Substitutions in a nanobody directed at a KTSC domain-containing protein

A phenylalanine in a loop near the target's C-terminus lay at the centre of the modelled site, surrounded by side chains from the nanobody's CDR1, CDR3 and framework. The target was a KTSC domain-containing protein from Enterobacteriaceae.

Target sequence: MKRHPVQSKTFKSAGYDPTCSIMEIEYANGRVEQFLGVPAKTWQTFLMSNEKESWFSNNIKSSFFKVAVS

Starting nanobody: EVQLVESGGGLVKPGGSLRLSCAASGFTFSIYWMAWFRQAPGKEREFVSAISDSGRTYYVDSVKGRFTISRDNAKNSLYLQMNSLRAEDTAVYYCAAVGYDPSLGKYARYWGQGTLVTVSS

Nothing was measured in the laboratory: every structure and every effect on binding was a computed prediction. Residues were numbered sequentially along each chain, not by an antibody scheme, making that phenylalanine target F65. All substitutions were in the nanobody, and each variant was built from and compared with the current lead, initially the starting design.

1. W33S in CDR1 was combined with R109T in CDR3. W33 had rested against target S21, L36 and G37, while R109 had hydrogen-bonded to the target backbone at K61, S62 and F64 and lain along S62, S63 and F65. Predicted affinity fell sharply, and the nanobody could not be placed reliably. Shortening both large side chains probably removed too much interface, although their separate effects were unresolved.

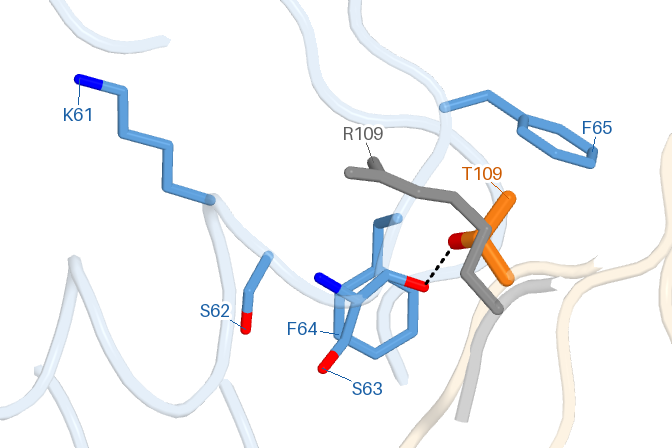
R109T beside target K61 to F65, with the old side chain gray, the new one orange and target residues blue. Here and below, any dashes link polar atoms that lie close in one sampled model; some don't hold up in repeat predictions, and the text doesn't count them.

2. V98S and A108K were made together in CDR3. V98 had contacted target S63, F64 and F65, whereas A108 had only grazed S63. The pair was predicted to boost binding greatly, and this variant became the current lead. S98 hydrogen-bonded to the target S63 backbone and still met F65. K108 remained marginal, and nanobody R109 lost its bond to target S62. A small hydroxyl side chain may have suited the polar backbone there, but neither substitution was tested alone.

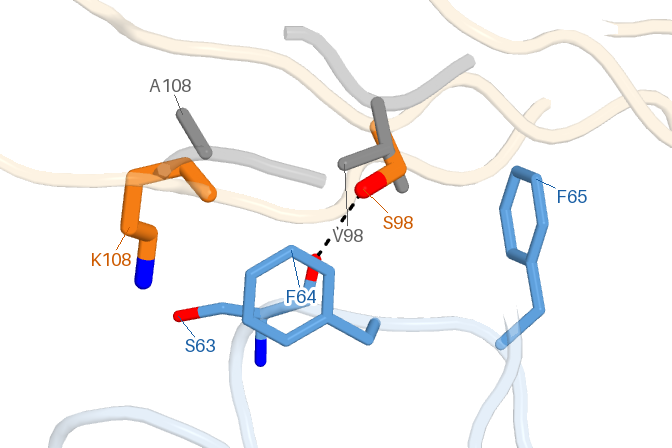
V98S and A108K with target S63, F64 and F65.

3. W33H was paired with the reversion S98V. W33 had covered target S21, L36 and G37, and S98 had bonded to the S63 backbone and touched F65. Predicted affinity was much lower, and no dependable pose emerged. Valine lacks serine's hydroxyl and histidine offers less nonpolar surface than tryptophan, so either change could have contributed.

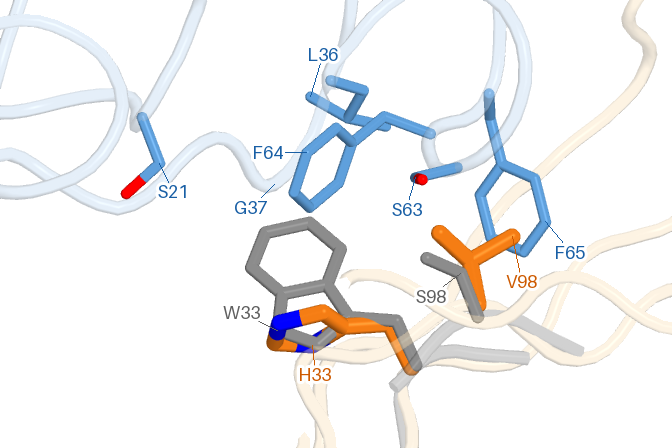
W33H and S98V laid onto the earlier design's pose, with target S21, L36, G37 and S63 to F65.

4. A96V enlarged a CDR3 residue that sat against target F65. Predicted affinity fell. V96 still met F65, and nanobody Y58 gained contact with target I22. The contacts alone did not explain the decline, though a branched side chain may have fitted poorly beside the F65 ring.

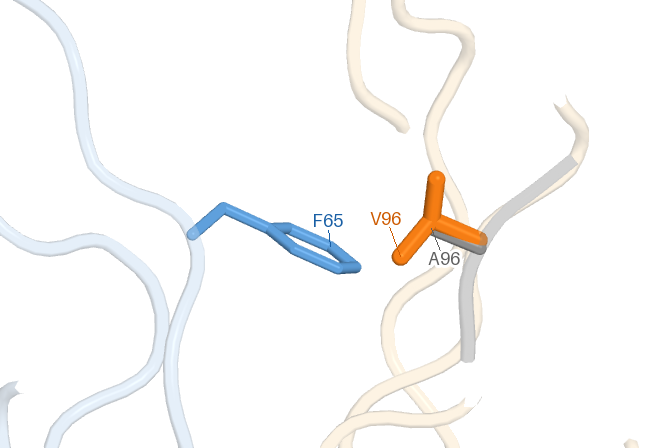
A96V beside target F65.

5. Y58F removed the hydroxyl from a CDR2 tyrosine that had hydrogen-bonded to the target C20 backbone and leaned on L36. Predicted affinity rose, and the substitution was carried forward. F58 gave up those contacts and settled against target I22. A wholly nonpolar ring on this aliphatic side chain was perhaps worth more than the hydrogen bond, for which water would compete.

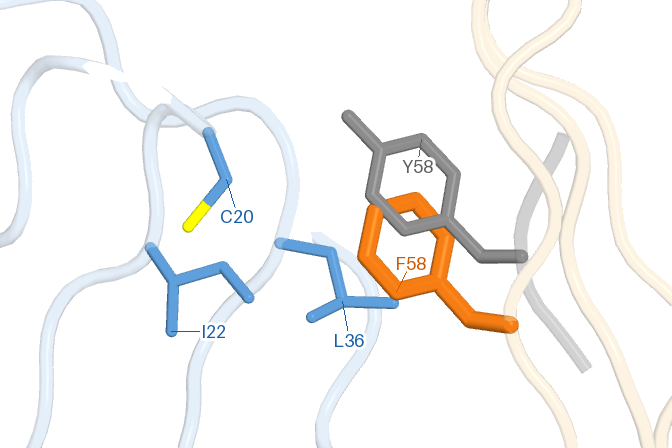
Y58F with target C20, I22 and L36.

6. T57L altered a CDR2 residue with no persistent target contact. Predicted affinity was essentially unchanged, and the current lead was kept. Leucine also stayed clear of the target, so its added nonpolar surface presumably went unused.

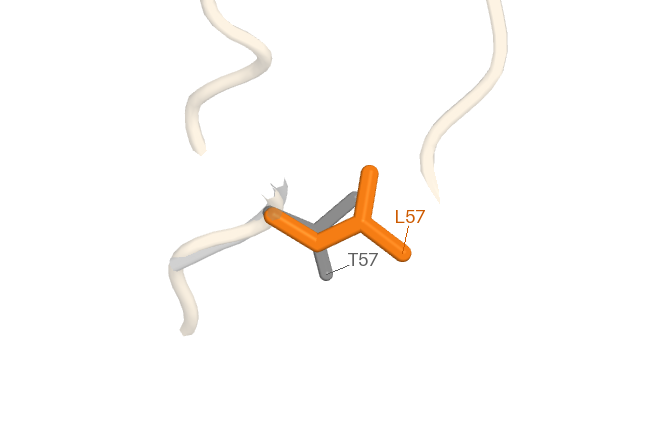
T57L, with no target residue near enough to draw.

7. K106R exchanged one basic side chain for another at a CDR3 position that had not steadily engaged the target. Predicted affinity held level, and lysine was retained. Arginine found no lasting partner either, which probably explained the indifference.

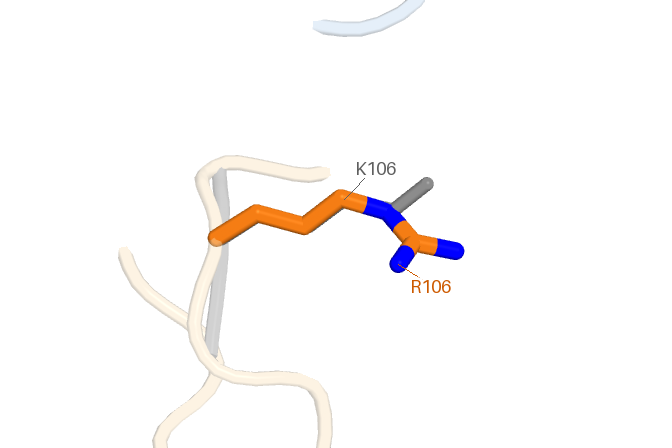
K106R, with no target residue within drawing range.

8. I31T placed a smaller, polar residue in CDR1, where isoleucine had made no stable contact with the target. The change was predicted to leave binding about the same and was not adopted. Threonine likewise lay outside the interface, where polarity apparently mattered little.

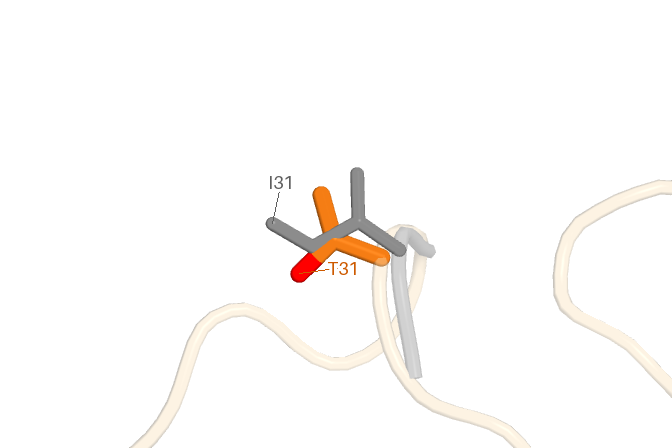
I31T, with no target residue close enough to show.

9. R56A truncated a CDR2 arginine that only brushed target T19 and C20 in the current lead. Predicted affinity was similar, and arginine stayed. Alanine had no regular target contact. R56 had bonded to the T19 backbone in the starting design, but by this stage there seemed to be little to lose.

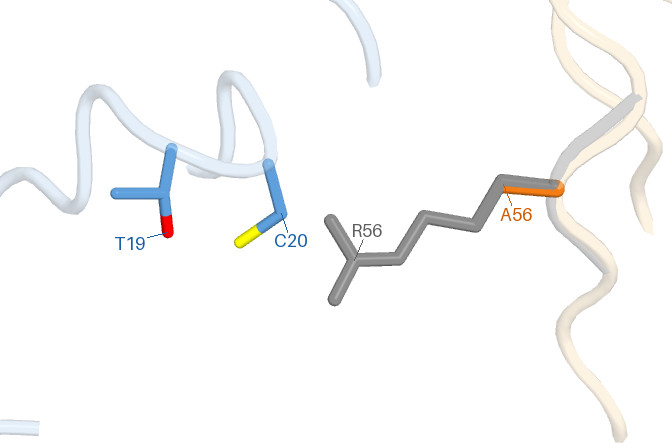
R56A near target T19 and C20.

10. M34I in CDR1 accompanied S98L in CDR3. M34 had scarcely reached target F65, while S98 had touched it and bonded to the S63 backbone. Together they were predicted to diminish binding severely. I34 made no sustained contact, and L98 lay against target G37, F64 and F65 without the hydrogen bond. Nanobody R109 traded its backbone bond at target K61 for one at S62 and added packing against F64. Nonpolar bulk may have been a poor exchange for the serine bond, though M34I could also have been responsible.

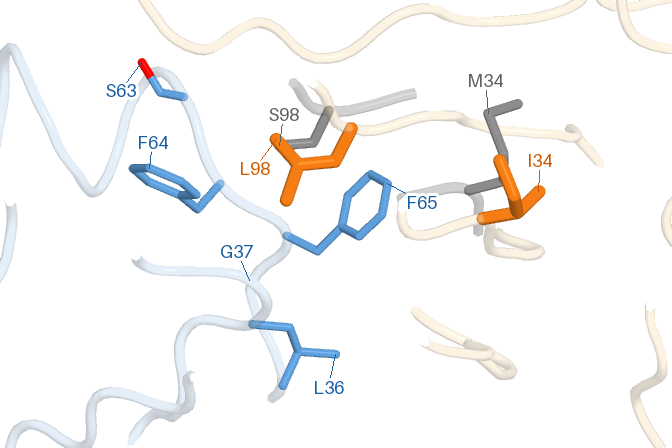
S98L and M34I with target L36, G37, S63, F64 and F65.

11. R56F and A96L replaced, respectively, the arginine at the fringe of target T19 and C20 and the alanine against target F65. Predicted affinity fell steeply, leaving no trustworthy model of the complex. Crowding of F65 by leucine would be consistent with variant 4, but an effect of the new ring at position 56 could not be excluded.

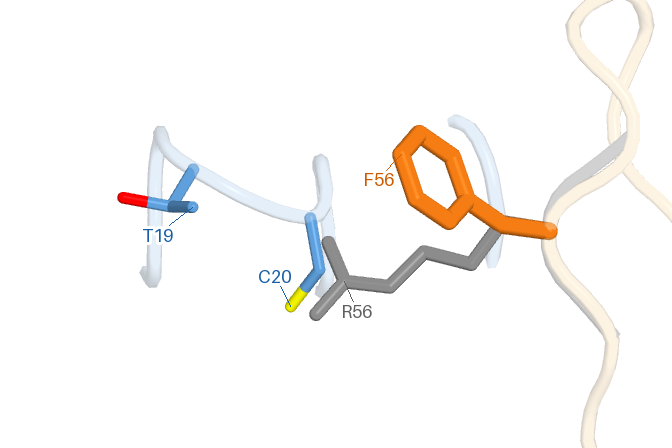
R56F laid onto the earlier design's pose, near target T19 and C20.

12. R109K changed the CDR3 arginine that bonded to the target backbone at K61 and F64 and ran alongside S62, S63 and F65. Predicted affinity was comparable, and the current lead stood. Lysine kept the K61 bond, lost the F64 bond and contacted target S62 through F65. A long, positively charged hydrogen-bond donor appeared sufficient, plausibly because backbone carbonyls are exposed where a helix ends.

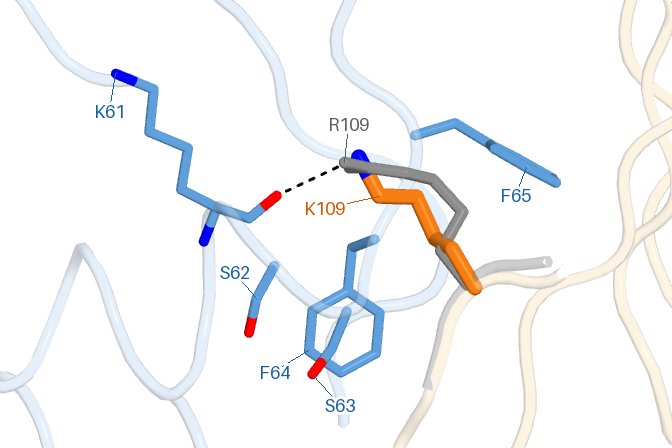
R109K with target K61 to F65.

13. A35V added bulk to a CDR1 alanine that abutted target F65. Predicted affinity was far lower. V35 still touched F65, but nanobody R109 shifted its backbone bond from target F64 to S62 and instead packed against F64, while nanobody F58 gained contact with target C20. Valine probably took up room needed by the F65 ring and disturbed the surrounding fit.

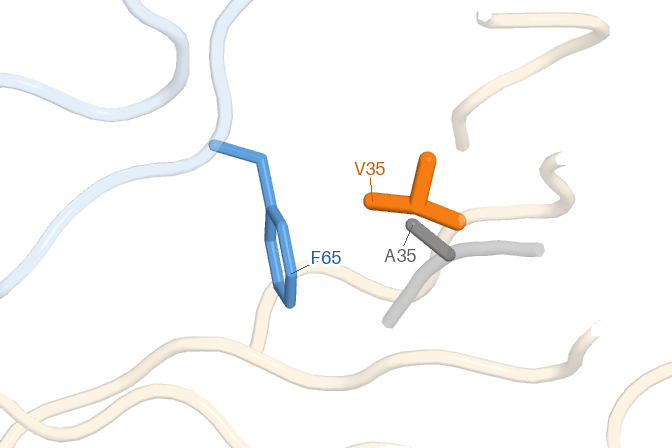
A35V beside target F65.

14. R56G removed the CDR2 side chain that skimmed target T19 and C20. Predicted affinity hardly moved, and the substitution was not kept. Glycine made no consistent target contact. As with alanine, this suggested that the arginine side chain contributed little.

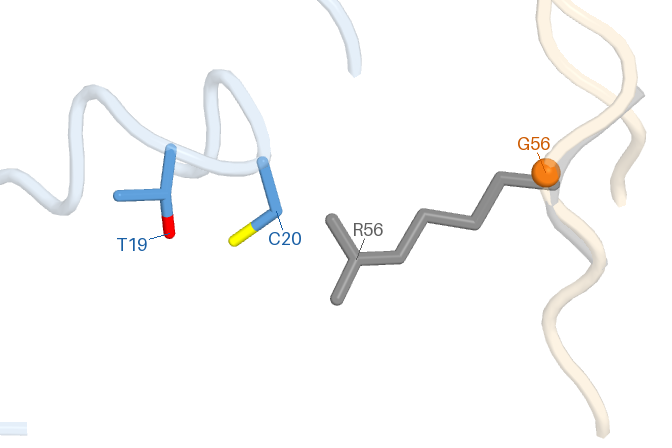
R56G near target T19 and C20.

15. S98M replaced the CDR3 serine that bonded to the target S63 backbone and touched F65. It was predicted to diminish binding. Methionine spread across target G37, F64 and F65 without that bond, and nanobody R109 regained its bond to the S62 backbone. This single substitution suggested that a small polar residue suited position 98 better than broader nonpolar contact did.

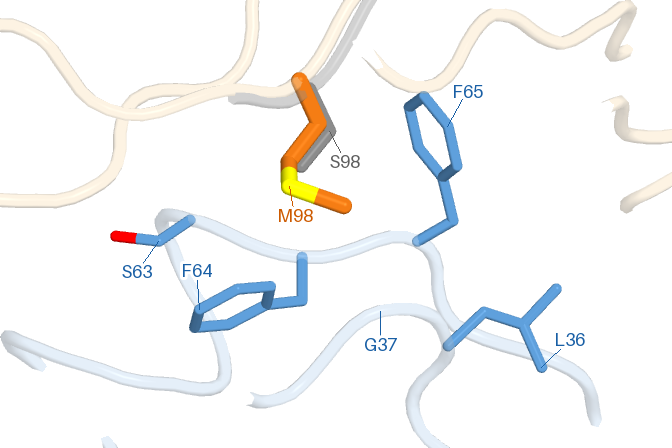
S98M with target L36, G37, S63, F64 and F65.

16. Y107D put a short acidic residue in place of a CDR3 tyrosine that rested on target P39 and F64 and bonded through its own backbone to S63. Predicted affinity fell by a wide margin. D107 preserved the backbone bond and contact with F64 but no longer reached P39. The likely costs were the loss of aromatic cover and the placement of a charge beside a nonpolar patch.

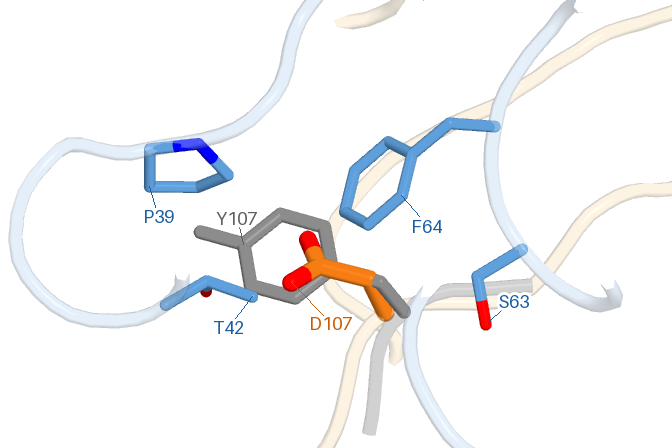
Y107D with target P39, T42, S63 and F64.

The best design overall was variant 5, which carried V98S, A108K and Y58F. Its predicted affinity was much higher than that of the starting nanobody, and its interface was modelled with confidence.

Final nanobody: EVQLVESGGGLVKPGGSLRLSCAASGFTFSIYWMAWFRQAPGKEREFVSAISDSGRTFYVDSVKGRFTISRDNAKNSLYLQMNSLRAEDTAVYYCAASGYDPSLGKYKRYWGQGTLVTVSS

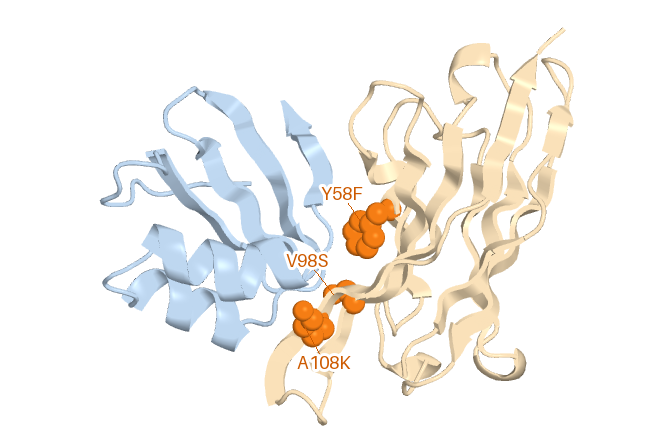
The whole final complex, with the target pale blue, the nanobody pale orange and side chains that differ from the start as orange spheres.

The predictions favored a binder that enclosed target F65 without crowding it. Nanobody W33 and F37 supplied aromatic surface around the ring, and alanine was preferred to valine at positions 35 and 96. Along target K61 to F64, they favored partners for the backbone: serine at nanobody position 98 and arginine or lysine at 109. Aromatic nanobody residues covered the flanking nonpolar patches, with Y107 on target P39 and F64, F58 on I22, W33 on L36 and G37, and F47 on L36 and V67. Of these nanobody positions, 37 and 47 were never varied, and 33 was changed only alongside other substitutions.

The single substitutions tried at nanobody positions 31, 56, 57 and 106 made little predicted difference. The changes to avoid, on these predictions, were added bulk at 35 or 96, a larger nonpolar residue at 98, aspartate at 107, and shortening 33 and 109 together.